Point mutations in a nanobody directed at a Lactobacillales helix-turn-helix domain protein

The starting design was a 118-residue nanobody (VHH) modelled against a helix-turn-helix domain protein from Lactobacillales. The target sequence may represent one domain of that protein.

Target sequence: MELKIDKLTLDDPAFKIIDDRVVQQVEQTQGTLLSLLEKKYQFPKYMNKAQAAKYMNVSYNTMMQKYVPNGLKLIIVDGVVRISQDECDRFMEEYQK

Starting design: EVQLVESGGRLVRTGGSLRLSCAASGSLSIFDFMGWFRQAPGKEREVVALIFILSGSTWHADFVKGRFTISRDNAKNTVYLQMNSLKPEDTAVYYCAANLADSDSLYWGQGTQVTVSS

Co-folded model of the target and the binder:
């Protein structure tokens, strides 16, 4: 949380006019950056079950009890369950209309 | 805690049949799926069959299709593996496994030995 905008620019009256424009530009840029940083949290290539449901934007039980039995493939290695982004995309494309 | 107890493994002849049982300590409804894995000496553990608990849907590995059938009895909190047309290559320790809805890892039973003789 940075709030600082700041008293630094107020110290010198000769820069007052520049200060006002800089503050306005910083606020606009900061808003744009916050929108970009409003993340699109990047899902890992190999997701756990909860992440995969969120990635496909479906309920957890719909994924596990309907999608998986109907062809969404699990990766089970050494007792650990994962679902890849590529498999989610393939499955969803198969039902595209 | 979750406990899984397998039973039914024994020596059978080639072409014979066997049913394995896996009793869970509580309701099956806490699991996304349960199933059977097997491990032959010197090999990695491999998935044999799965059952998805809420839907009842099943999945079987290609190497057992038509020969093995997974099923369950919710009233007894038990999952079964009916094994028909057994071959020597089916010889392994068979493990029951279950996946809780909130876990990425499997819970395992102790295993039951199946030996298929010629």

All structures and binding outcomes described here came from prediction, and none was measured. Residues are numbered sequentially along each chain, not by an antibody scheme.

All three CDRs met the target. In CDR1, D32 paired with target K49, while F33 lay against target M64, L74 and V81. CDR2 covered target Q65, V68 and P69. CDR3 reached target K49 and Y60 and made main-chain hydrogen bonds with target G79 and V81, and framework residue F37 touched target I76. Each variant carried one binder mutation and was compared with the reference, meaning the best design up to that point.

(1) D104E lengthened a CDR3 aspartate that touched target N48, shared a main-chain hydrogen bond with target V81 and formed a salt bridge with target R82. When placed in the starting design, the mutation left predicted binding about where it was, and it was not retained. The glutamate kept these interactions, and binder W108 came into contact with target G79. The site appeared to tolerate an extra methylene when the charge was preserved.

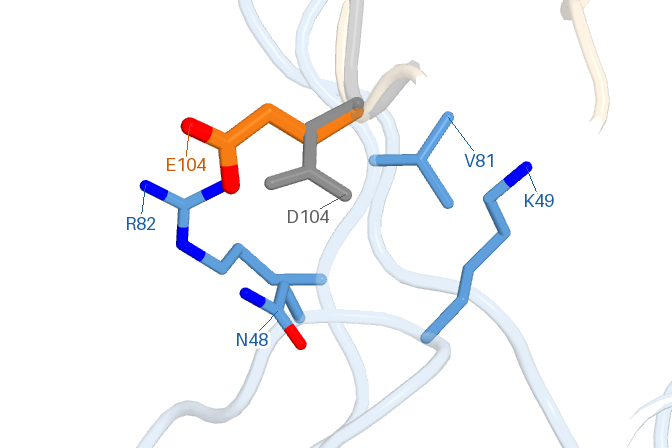
D104E is shown with target N48, K49, V81 and R82, with the old side chain in gray, the new one in orange and target residues in blue. Here and below, any dashes link polar atoms that lie close in one sampled model; some don't hold up in repeat predictions, and the text doesn't count them.

(2) F52L replaced a CDR2 phenylalanine that rested against target V68 and P69. In this binder, the mutation reduced predicted binding and was set aside. The complex could not be modelled with confidence, so the new contacts were unknown. Leucine is also hydrophobic, but it may have covered this patch less fully than the broad aromatic ring.

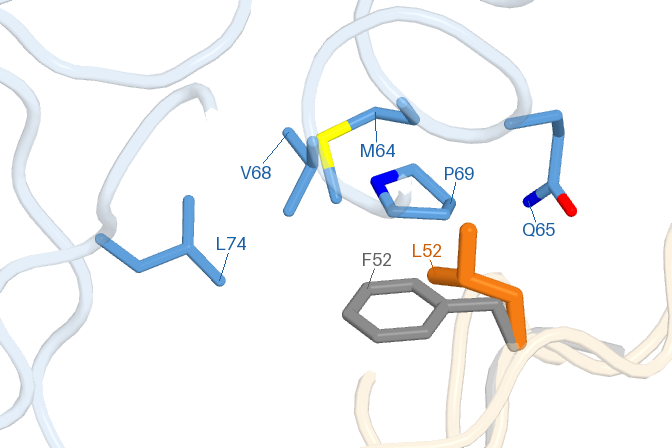
F52L is overlaid on the reference pose, near target M64, Q65, V68, P69 and L74.

(3) A101W put a bulky indole on a CDR3 residue whose backbone hydrogen-bonded to target Y60. Were the binder to take it on, the expected result would be essentially no change in binding, so the reference stood. The backbone bond persisted and binder F52 gained contact with target M64, but the tryptophan added no contact of its own. Its side chain probably pointed away from the target.

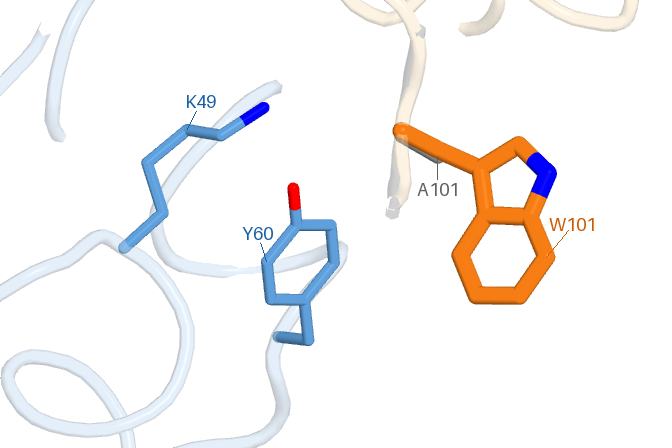
A101W is shown with target K49 and Y60.

(4) D32L removed the charge from a CDR1 aspartate that formed a salt bridge with target K49 and a hydrogen bond with target Y60. The aspartate also lay against target Y60 and M64, and its backbone bonded to target Q65. With D32L, the binder was predicted to hold the target far less firmly, and the mutation was dropped. No reliable binding geometry emerged. Leucine resembles aspartate in shape, which suggested that the missing carboxylate was responsible.

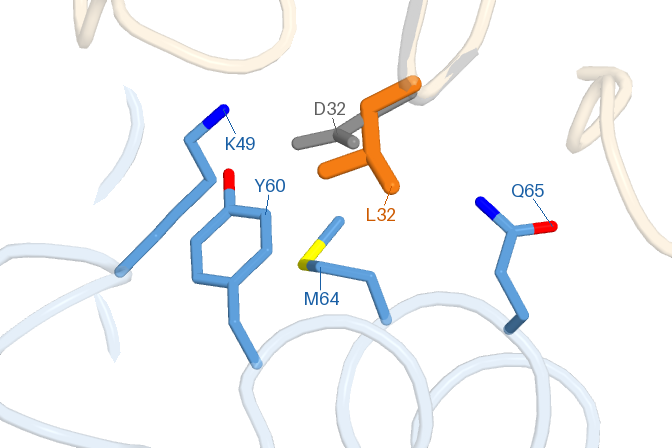
D32L is overlaid on the reference pose, near target K49, Y60, M64 and Q65.

(5) A101L introduced a branched aliphatic side chain where alanine had met target Y60 through its backbone. The prediction, in short, was likely no change, and alanine was kept. The bond to target Y60 remained, and binder L54 newly touched target N61. Like tryptophan, leucine seemed to find no target surface to bury itself against.

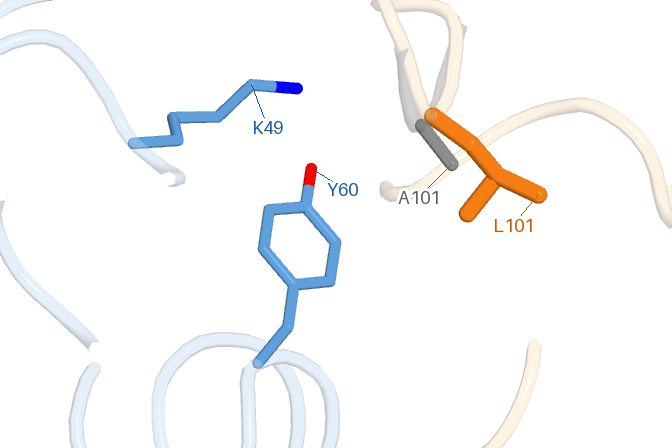
A101L is shown with target K49 and Y60.

(6) S55D placed a charge on a CDR2 serine that sat against target Q65, held by hydrogen bonds involving the backbone and side chain of each residue. The variant was predicted to bind far less avidly than the reference and was not carried forward. Its placement on the target was too uncertain to assign contacts. Aspartate is larger than serine and, when ionized, cannot replace the hydroxyl as a donor, so it probably disrupted this close network.

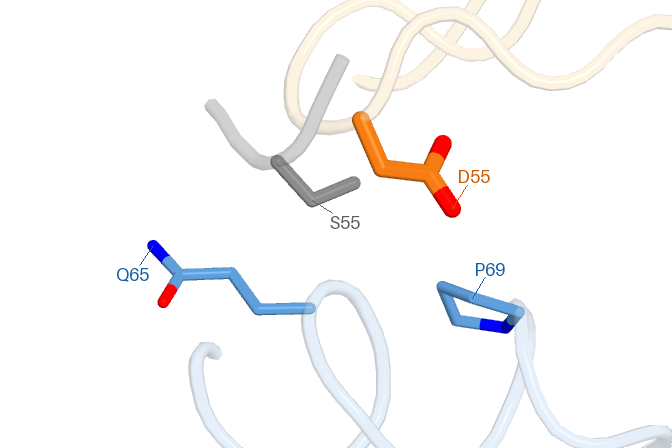
S55D is shown with target Q65 and P69.

(7) S57A removed the hydroxyl from a CDR2 serine that touched target P69 without hydrogen-bonding to the target. When placed in the reference, it shifted predicted binding favorably, and this variant became the new reference. Alanine kept the same contact, so the contacts alone did not explain the gain. A methyl group may have suited the nonpolar proline ring better than a hydroxyl, which is costly to remove from water.

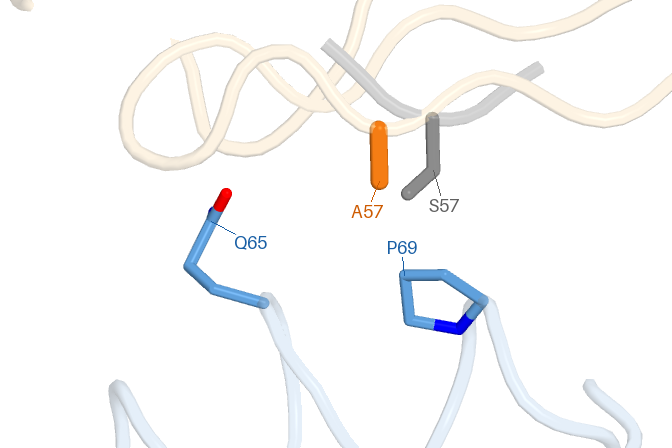
S57A is shown with target Q65 and P69.

(8) F52R put a long, charged side chain in place of the CDR2 ring, which in the new reference contacted target M64 as well as V68 and P69. In this binder, the mutation sharply reduced predicted binding and was discarded. The model gave no dependable arrangement of the complex. These nonpolar target residues presumably offered nothing to compensate for burying a guanidinium group.

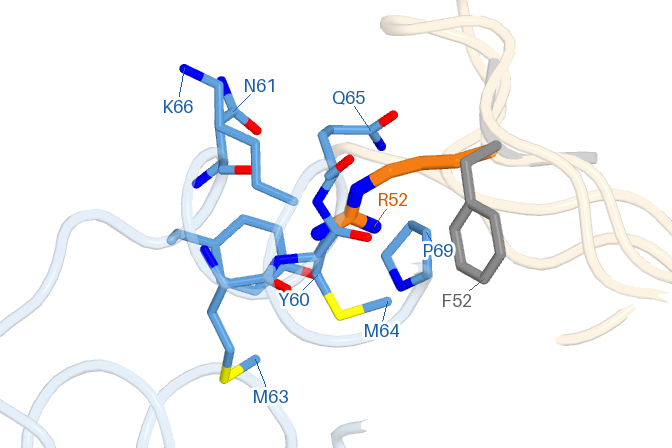
F52R is overlaid on the reference pose, with target residues including Y60, M64, Q65 and P69.

(9) D104I substituted a hydrophobic residue for the CDR3 aspartate that engaged target N48, V81 and R82. Were the binder to adopt it, the predicted result would be a loss of binding, so aspartate was kept. Isoleucine preserved the contact with target N48 and the main-chain bond with target V81, and also reached target V80, but the salt bridge to target R82 disappeared. The added nonpolar contact apparently did not make up for the carboxylate.

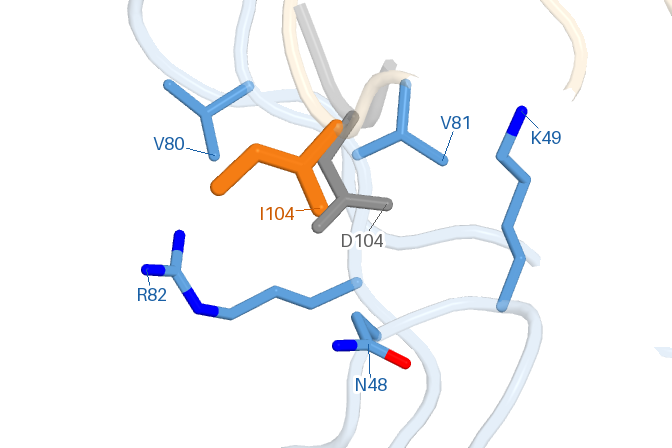
D104I is shown with target N48, K49, V80, V81 and R82.

(10) F52T exchanged the CDR2 ring lying over target M64, V68 and P69 for a small polar side chain. With F52T, the binder was predicted to hold the target far less firmly, and the reference was unchanged. The variant could not be positioned reliably. Threonine gave up both bulk and hydrophobicity, consistent with the milder loss seen for leucine, which retained more of each.

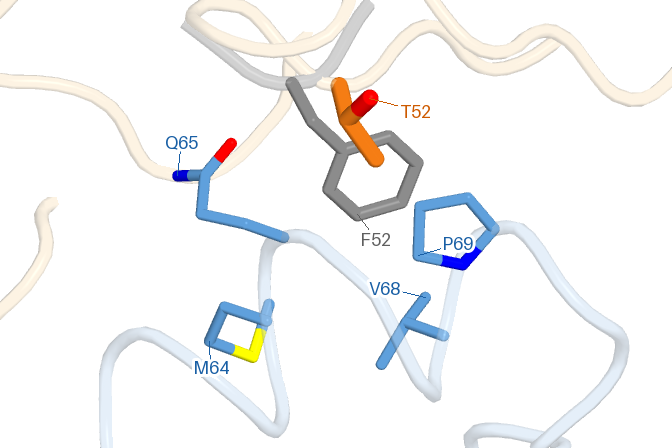
F52T is shown with target M64, Q65, V68 and P69.

(11) L100P introduced proline at a CDR3 position whose only interaction with the target was a backbone hydrogen bond to K49. In brief, the prediction was likely better binding, and L100P joined S57A in the reference. The bond persisted and no contact was added, leaving the gain without a direct explanation. Proline restricts backbone rotation and may have helped hold the loop in its bound shape.

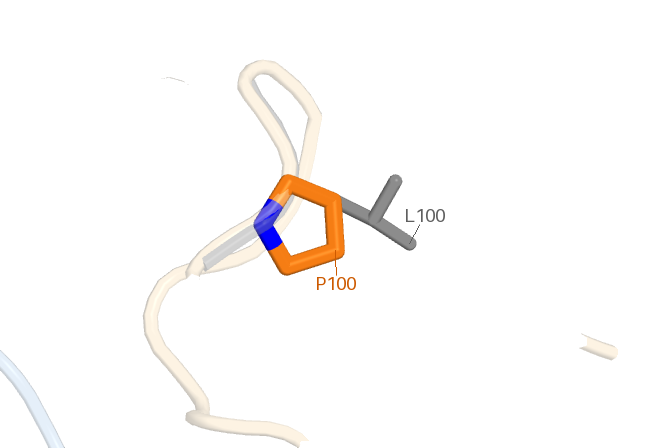
L100P is shown with no target residue close enough to be drawn.

(12) A101K added a positive charge at the CDR3 position whose backbone bonded to target Y60. The variant was expected to bind about as well as the reference and was not retained. That bond was again preserved, and binder L54 gained contact with target N61. The similar outcomes for aromatic, aliphatic and charged residues suggested that this position contributed mainly through its backbone.

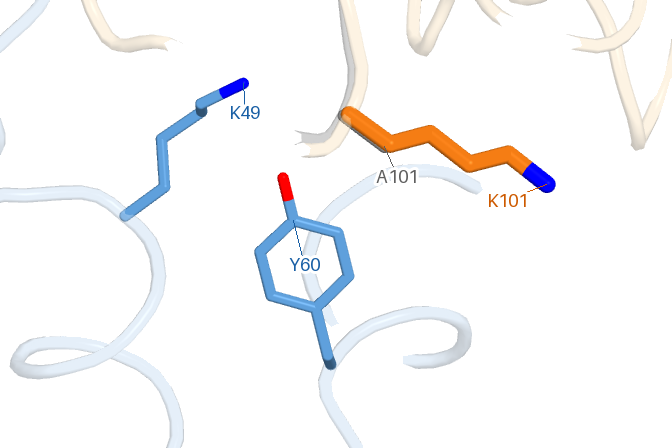
A101K is shown with target K49 and Y60.

(13) S55Q replaced the CDR2 serine hydrogen-bonded to target Q65 with a longer, neutral amide. When placed in the reference, it shifted predicted binding unfavorably and was set aside. Glutamine kept the backbone bond and lay against target Q65 and K66, but the bonds made by the serine hydroxyl were lost. It was probably too long to reproduce them, although the penalty was smaller than with the charged aspartate.

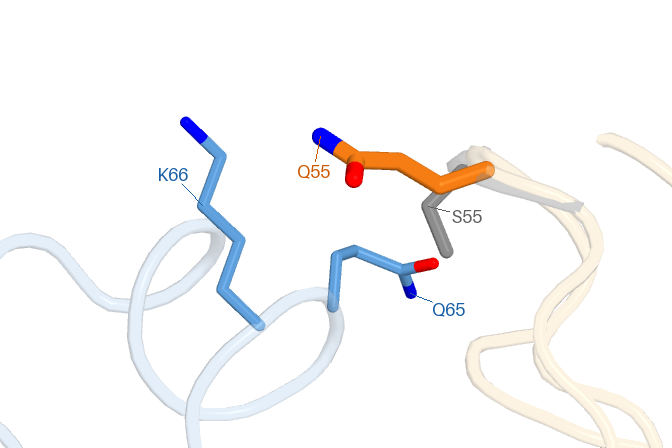
S55Q is shown with target Q65 and K66.

(14) D32M put a flexible, nonpolar side chain in place of the CDR1 aspartate that engaged target K49, Y60, M64 and Q65. In this binder, the mutation greatly reduced computed binding and was dropped. Methionine still touched target Y60 and M64 and kept the backbone bond to target Q65, while binder D104 gained a hydrogen bond to the backbone of target K49. However, the salt bridge to target K49 and the hydrogen bond to target Y60 were gone. Together with D32L, this implied that nonpolar contact could not replace them.

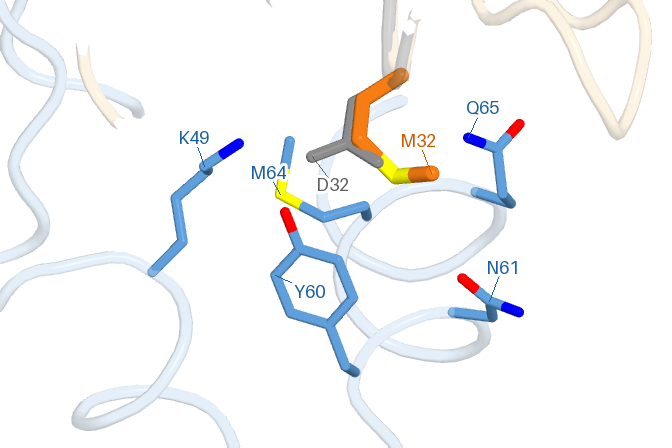
D32M is shown with target K49, Y60, N61, M64 and Q65.

(15) D104W placed a large aromatic residue at the CDR3 position that contacted target N48, V81 and R82. Were the binder to take it on, the expected result would be a large loss of binding, so the reference stood. Like isoleucine, tryptophan kept the interactions with target N48 and V81, added target V80 and lost the salt bridge. The contacts did not explain why its penalty was greater, though its bulk may have been harder to accommodate.

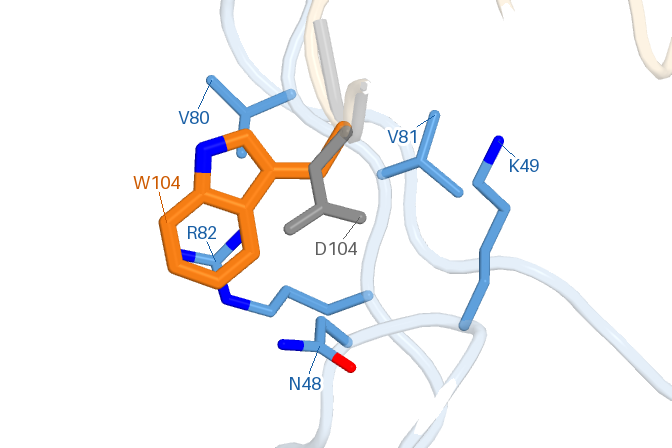
D104W is shown with target N48, K49, V80, V81 and R82.

(16) N99L exchanged a CDR3 asparagine that hydrogen-bonded to target K49 for a nonpolar residue of similar size. With N99L, the binder was predicted to hold the target more firmly, and the mutation was carried forward. Leucine gave up the hydrogen bond and settled against target K49 and V81. Binder D104 gained a hydrogen bond to the backbone of target K49 and lost its salt bridge with target R82. Contact with the valine and the aliphatic stem of the lysine plausibly outweighed the polar losses, and that salt bridge appeared dispensable in this setting.

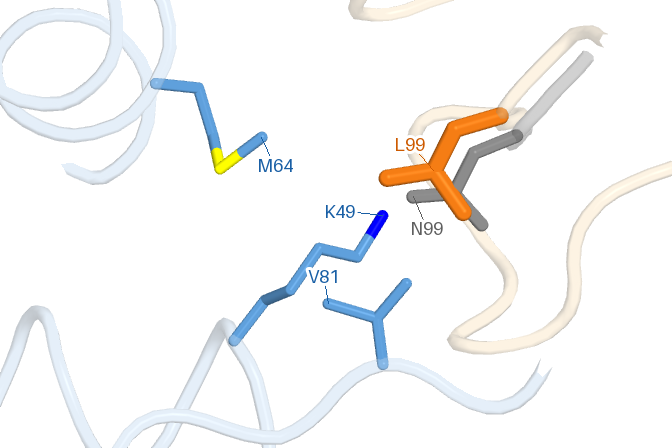
N99L is shown with target K49, M64 and V81.

The best design overall combined S57A, L100P and N99L. It was predicted to bind far better than the starting design, and its interface was modelled with confidence.

Final design: EVQLVESGGRLVRTGGSLRLSCAASGSLSIFDFMGWFRQAPGKEREVVALIFILSGATWHADFVKGRFTISRDNAKNTVYLQMNSLKPEDTAVYYCAALPADSDSLYWGQGTQVTVSS

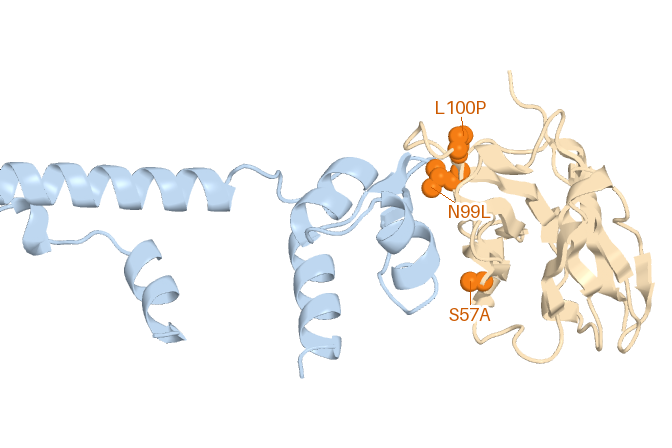
The final complex is shown with the target in pale blue, the binder in pale orange and the side chains that differ from the start as orange spheres.

Taken together, the predictions favored a binder that kept a few specific side chains. These were an aspartate at position 32 for target K49 and Y60, a phenylalanine at 52 over target V68 and P69, and a serine at 55 for close hydrogen bonding with target Q65. They also favored an acidic residue at 104, where aspartate could engage either target R82 or the backbone of target K49. Binder F33, F37, L54, S103, L106 and W108 completed the final interface but were not varied.

Around these residues, the predictions favored a small nonpolar side chain at binder position 57 beside target P69, leucine at 99 against target K49 and V81, and proline at 100. Position 101 accepted very different side chains without benefit. The changes to avoid, by the same predictions, were hydrophobic replacements for the acids at 32 and 104, a longer or charged residue at 55, and loss of the ring at 52, especially to a polar or charged side chain.